Scientist: The target is a gamma-glutamylcyclotransferase from an unclassified Erythrobacter: MRLFLYGVLLGDIAQGAARRLADKIDDGFPAVATGRLYVVEDAEGPFPAFVPDPAAGPVRGMVHEVEPQVMATIDIFERAGEDYDRRSIPLYAPDGTAIPAGAYCWRGPVEGLERIEHGDFARWLDESGRRPYGA

The starting binder is a nanobody, numbered sequentially along its chain: QVQLQESGGGLVQAGGSLRLSCAASGTITNSNIAGWYRQAPGKEREFVATIITPDVIVYADSVKGRFTISRDNAKNTVYLQMNSLKPEDTAVYYCAVEDISNLFPEYWGQGTQVTVSS

A model of the two together, with the target as the first chain:
Amino acid sequence: MRLFLYGVLLGDIAQGAARRLADKIDDGFPAVATGRLYVVEDAEGPFPAFVPDPAAGPVRGMVHEVEPQVMATIDIFERAGEDYDRRSIPLYAPDGTAIPAGAYCWRGPVEGLERIEHGDFARWLDESGRRPYGA
Amino acid sequence: QVQLQESGGGLVQAGGSLRLSCAASGTITNSNIAGWYRQAPGKEREFVATIITPDVIVYADSVKGRFTISRDNAKNTVYLQMNSLKPEDTAVYYCAVEDISNLFPEYWGQGTQVTVSS
């Protein structure tokens, strides 16, 4: 099953429990979704909230082919059904191909959250000097 | 080192048109995502339009039907045709070009001012 990751499970970002889970996933390939990306503050560090929106700019991430057992573990890590819904969304690969994939879509409020306007959580971490959730 | 130079801004009356250009110092290909963003005083920078692929073009709802994004890869230039301009379109407009296949850093231009008088 294809899975789009845009946040703390990205291979260049993942730490702690996220790192162990990211190590069970293939290398993947870069892709973009369309939508809005926000920062959720937590005692363990910031993590992103993605809201799909076909009238918003690109959100950068990676697409992975994930085995069903690993997918179930990721769903637990992401608190699927509580904080996020995993939904099929269209993605765009570097060759211009539209590829459907699962993505964790934020269920919570976005009022008052900082928006990552360029849609790149890894870049936002670098710009802000912040450490990601999962320490 | 890729540099972006926006041009074509200026003062225009409501209902008028402007065409913005964004010249890149490096090569632009179909694997690049090209887009326009804008920032009005005291507001967040907001999405305007993006060419994700030659066949996938996305517009903010506020500009659909009035603005058209395009590019000319032979000239390394991205365009934004803005028609039926409104005072609420007043902002600094920024070009952004990104290479998804190589995960290069996103590059912003310096911006070009668009002012729409009523």

Which part of the target are we looking at?

Colleague: A surface of strands and loops that includes Pro30 to Val32, Pro54 to Pro58, Arg60 and Tyr92 to Gly96, along with Asp12 and the loop and helix running from Arg115 to Asp126. Every structure and binding effect we discuss is computed rather than measured. The starting nanobody has no reliably predicted position on the target.

Scientist: What does I33F do, in the binder's CDR1?

Colleague: Ile33 has no contacts we can trust yet. With the mutation, predicted affinity decreases. The binder still finds no settled pose, so contacts cannot explain the loss. The starting design remains the parent, the best so far.

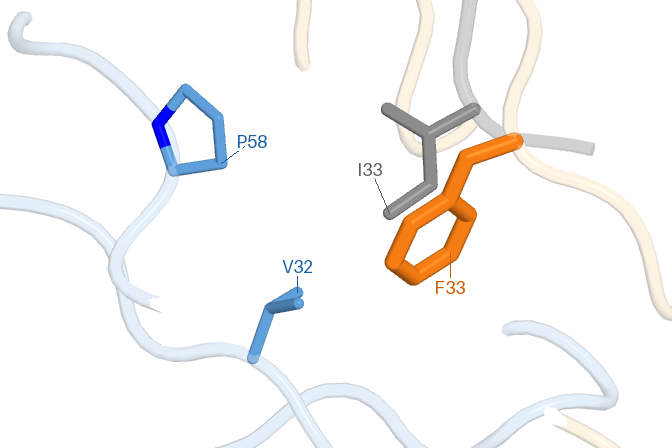
I33F near target Val32 and Pro58, with the old side chain in gray, the new one in orange and target residues in blue. Only one of the repeated predictions is pictured each time, with dashes for its possible hydrogen bonds; the text counts only contacts that most of the models share.

Scientist: And L103R, in CDR3, where the leucine likewise has no defined partners?

Colleague: Computed binding goes up, and this design becomes the parent. A credible pose appears, with Arg103 forming salt bridges to target Asp12 and Asp120 and lying against Arg60 and Asp120. Pairing with those acids, which leucine cannot do, probably outweighs the repulsion from Arg60.

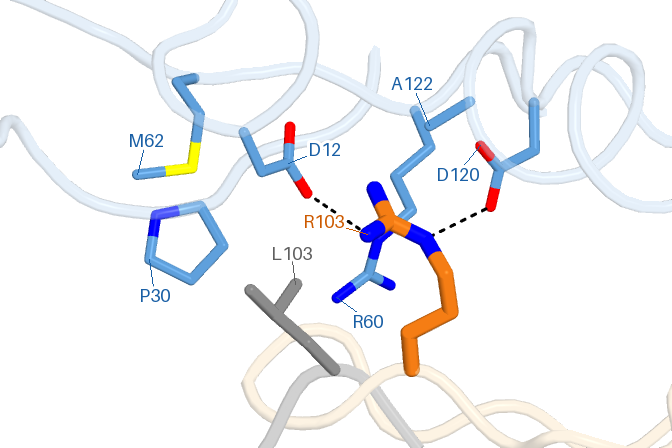
L103R among target Asp12, Arg60, Asp120 and Ala122.

Scientist: Take I100S/R103F, both in CDR3. What is the isoleucine doing beforehand?

Colleague: Ile100 rests on target Pro30, Ala31, Val32 and Pro94 and makes a backbone hydrogen bond to Arg60, while Arg103 holds the salt bridges just described. Predicted affinity decreases sharply, and the pose becomes uncertain. Serine offers little nonpolar surface and phenylalanine cannot pair with acids, so either could be responsible. The parent stays.

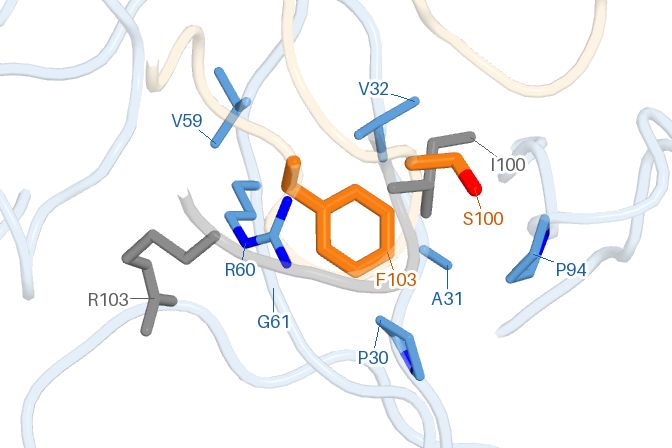
I100S/R103F laid onto the parent's pose, near target Pro30, Val32, Arg60 and Pro94.

Scientist: What about E106F? That CDR3 glutamate only grazes target Arg123.

Colleague: Here predicted affinity increases, so Phe106 is carried forward with Arg103. It packs against target His118 and Arg123 and gains a backbone hydrogen bond to Arg123. Elsewhere, binder Val58 leaves target Ala56, and Arg103 loses its packing on Asp120 but also its close approach to the charge of Arg60. The ring likely covers the histidine and the arginine's hydrocarbon stem better than glutamate does.

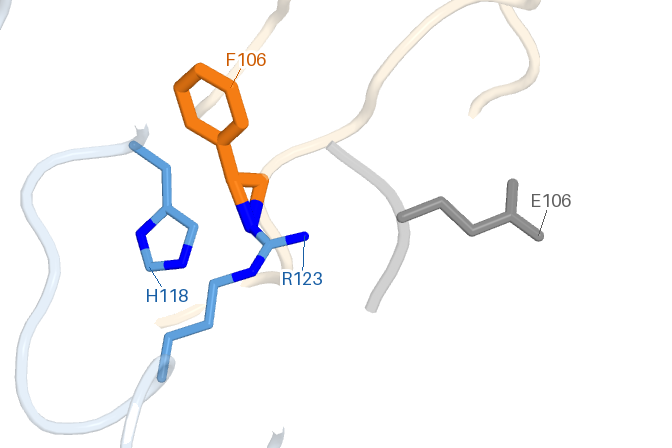
E106F beside target His118 and Arg123, with the old binder laid onto the new pose.

Scientist: Suppose F106L replaces the ring that lies on those residues.

Colleague: Computed binding is essentially unchanged, and the parent keeps phenylalanine. Leucine still packs on His118 and Arg123, though without the backbone hydrogen bond. Neither aromaticity nor that bond seems essential.

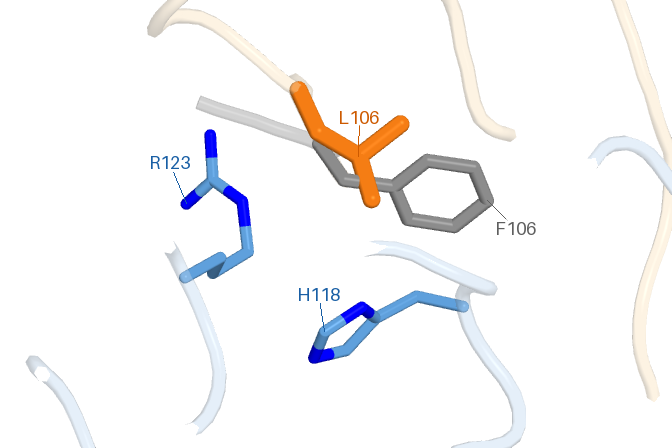
F106L next to target His118 and Arg123.

Scientist: How does I100D fare? In this parent, Ile100 touches target Pro30 to Val32, Ala93 and Pro94, and bonds through backbone to Arg60.

Colleague: Computed binding goes down steeply, and no dependable pose remains. This time position 100 changes alone. Burying a charged group against alanine, valine and proline is probably too costly, even with Arg60 nearby. Isoleucine stays.

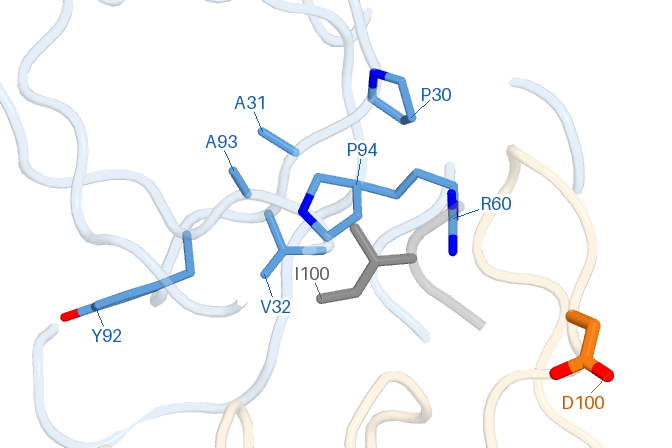
I100D laid onto the parent's pose, near target Pro30, Ala31, Val32, Ala93 and Pro94.

Scientist: Then F106W, again changing the ring against His118 and Arg123?

Colleague: Predicted affinity holds about level. Tryptophan keeps the same packing partners and the backbone hydrogen bond. There appears to be room for a larger ring but no reward for it, so the parent is unchanged.

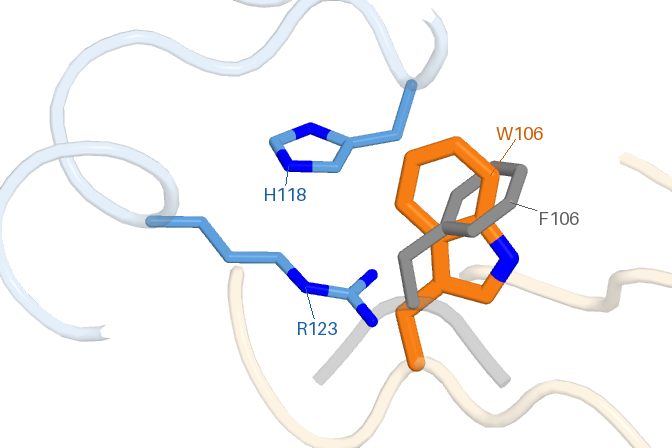
F106W against target His118 and Arg123.

Scientist: Consider I33V. Binder Ile33 now sits against target Val32 and Pro58.

Colleague: Predicted affinity decreases, and we keep isoleucine. Valine touches Pro58 but no longer reaches Val32, and binder Ile100 loses contact with Ala93. Removing one carbon may loosen this nonpolar cluster. Since phenylalanine also fared worse earlier, fit probably matters more than sheer bulk.

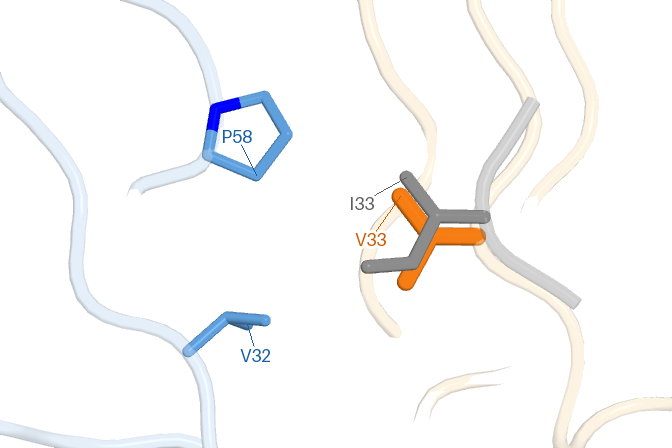
I33V near target Val32 and Pro58.

Scientist: What happens with T50I/D99Y?

Colleague: Thr50, in CDR2, just brushes target Pro58, and Asp99, in CDR3, makes a backbone hydrogen bond to Arg60. With both mutated, computed binding goes down a long way and the pose is no longer trustworthy. Larger side chains might crowd the interface or reshape CDR3, but I cannot tell which mutation does the harm. Neither is kept.

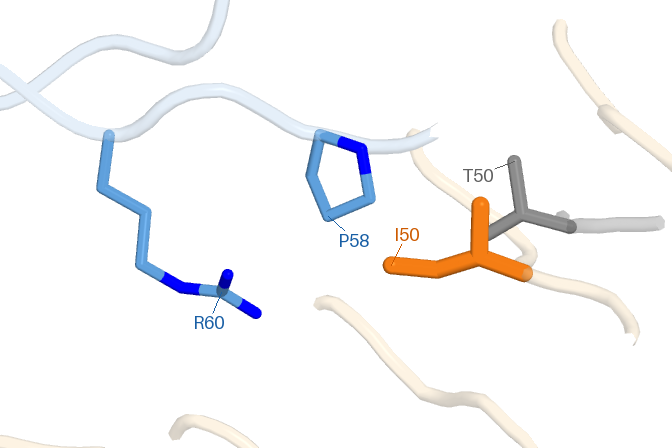
T50I near target Pro58 and Arg60.

Scientist: And D55T/I100F? Asp55, in CDR2, has no consistent partner, while Ile100 lies across the patch around target Val32 and Pro94.

Colleague: Predicted affinity increases greatly, making this the new parent. Phe100 packs on Ala31, Val32, Ala93 and Pro94 and retains the backbone bond to Arg60, though not the Pro30 contact. Thr55 only skims target Gly96. Binder Ile52 now meets Val32, Glu98 gains a salt bridge to Arg123, and Arg103 packs on Asp120 again. Meanwhile Ile33 eases away from Val32 and Pro58, and Phe106 loses its backbone bond. A broad ring plausibly suits the nonpolar patch, but removing the charge at 55 could also help, so the credit belongs to the pair.

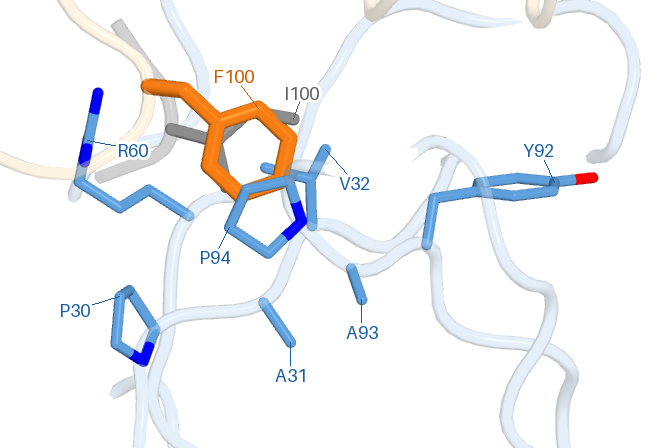
I100F among target Ala31, Val32, Arg60, Ala93 and Pro94.

Scientist: What of T53L/S101V?

Colleague: Thr53, in CDR2, rests on target Gly96, and Ser101, in CDR3, lightly touches Pro30, Arg60 and Pro94. Computed binding goes down, so both stay as they were. Leu53 still meets Gly96 and Val101 packs on Pro30, which leaves the loss unexplained by contacts. Extra hydrophobic surface is evidently no guarantee.

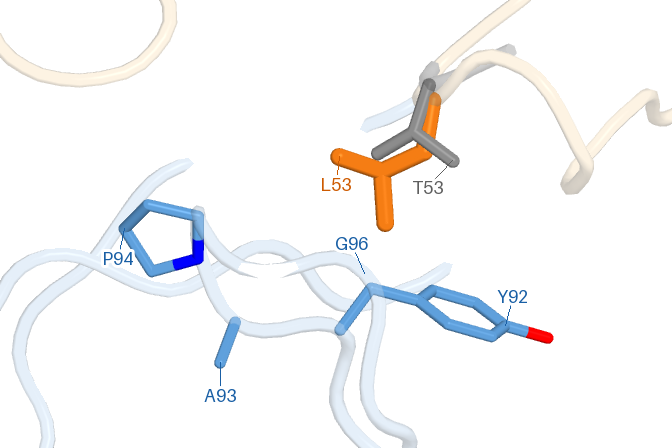
T53L near target Tyr92, Pro94 and Gly96.

Scientist: How about F106I, with Phe106 still lying on His118 and Arg123?

Colleague: For this design, predicted affinity decreases, and the parent stands. Isoleucine keeps both partners, but binder Arg45 loses contact with target Glu117, Phe104 comes off Asp126, and Arg103 loses a backbone hydrogen bond to Arg123. Unlike leucine and tryptophan, isoleucine branches next to the backbone, which may shift the loop. Those two were compared in an earlier parent, though, so that reading is tentative.

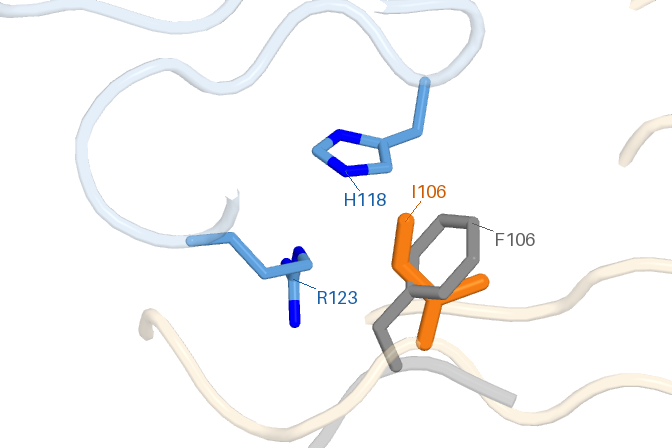
F106I beside target His118 and Arg123.

Scientist: Now I33F/V56L. What do the old residues touch?

Colleague: Ile33 makes only glancing contact with target Val32, Pro58 and Arg60, and Val56, in CDR2, packs on Tyr92 and Gly96. Computed binding goes down heavily, with no convincing pose left. Both replacements are larger, so crowding is plausible. I33F was unfavorable alone in the starting design, but V56L may contribute too. Neither goes forward.

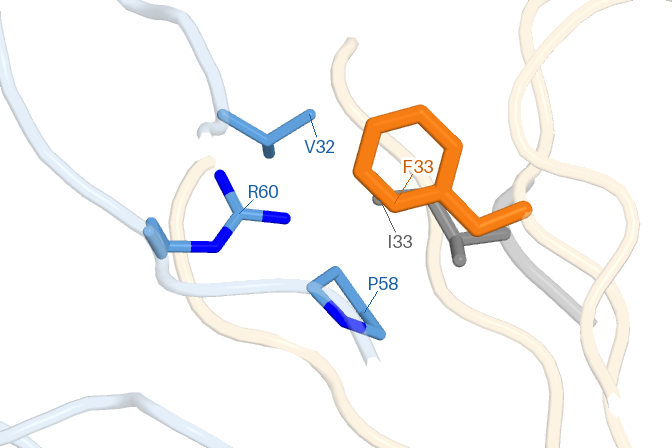
I33F near target Val32, Pro58 and Arg60.

Scientist: What does E98K do? That CDR3 glutamate forms salt bridges with target Arg60 and Arg123.

Colleague: It brings a large decrease in predicted affinity, so glutamate stays. Lys98 packs on Pro58 and hydrogen bonds to the backbones of Pro58 and His118, but the salt bridges are gone. Binder Arg103 also loses its bridge to Asp12, and Phe100 its backbone bond to Arg60. New contacts from Ile33, Ser101 and Phe106 do not compensate. A positive charge probably sits poorly between the arginines.

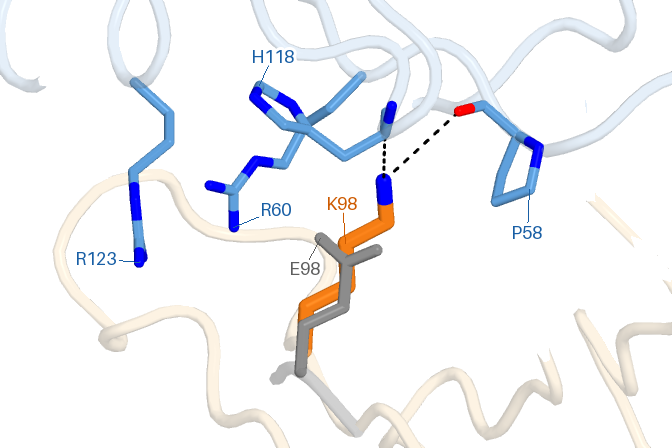
E98K among target Pro58, Arg60, His118 and Arg123.

Scientist: And E98D, starting from that same bridging glutamate?

Colleague: Computed binding again goes down sharply, and the parent is retained. Aspartate pairs with Arg60 but misses Arg123 and lies close to the like charge of target Asp120. Binder Arg45 gains a salt bridge to Glu117, without making up the loss. The position seems to need glutamate's reach as well as its charge.

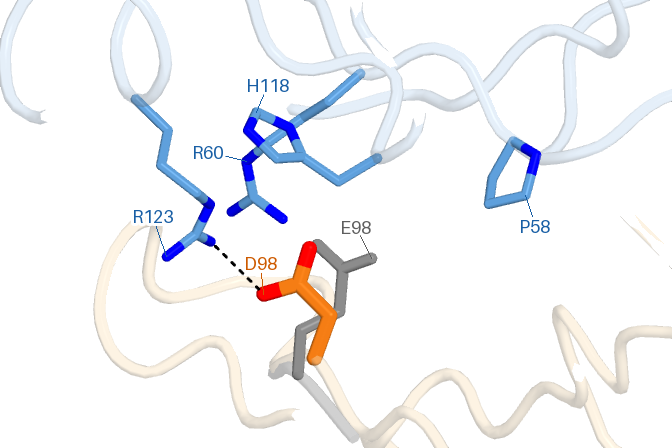
E98D among target Pro58, Arg60, His118 and Arg123.

Scientist: Which design is best overall?

Colleague: The one carrying D55T/I100F/L103R/E106F, with a confidently modelled interface and far higher predicted affinity than the start: QVQLQESGGGLVQAGGSLRLSCAASGTITNSNIAGWYRQAPGKEREFVATIITPTVIVYADSVKGRFTISRDNAKNTVYLQMNSLKPEDTAVYYCAVEDFSNRFPFYWGQGTQVTVSS

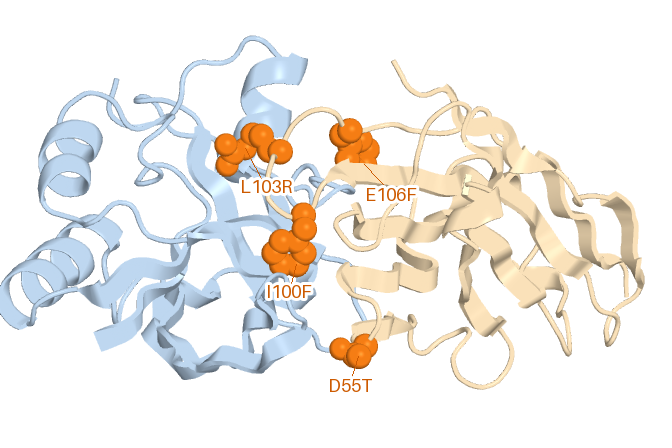
The final complex, with the target in pale blue, the binder in pale orange and side chains that differ from the start as orange spheres.

Scientist: So what does this target want from a binder?

Colleague: The predictions favor an interface led by CDR3. They favor glutamate at 98, spanning target Arg60 and Arg123, and arginine at 103, pairing with Asp12 and Asp120. Position 100 suits a large nonpolar side chain against Ala31, Val32, Ala93 and Pro94, with phenylalanine best when paired with Thr55. At 106, phenylalanine, leucine or tryptophan can cover His118 and Arg123. Around that core, binder Phe47 and CDR2 rest on the target's Ala55 to Pro58 stretch, Val32, Tyr92 and Gly96, and Phe104 meets the helix.

The predictions disfavor shortening or reversing the acid at 98, aspartate at 100, isoleucine at 106, and valine or phenylalanine at 33. Added bulk at 50, 53, 56, 99 and 101 also looks risky, although those mutations appear only in pairs.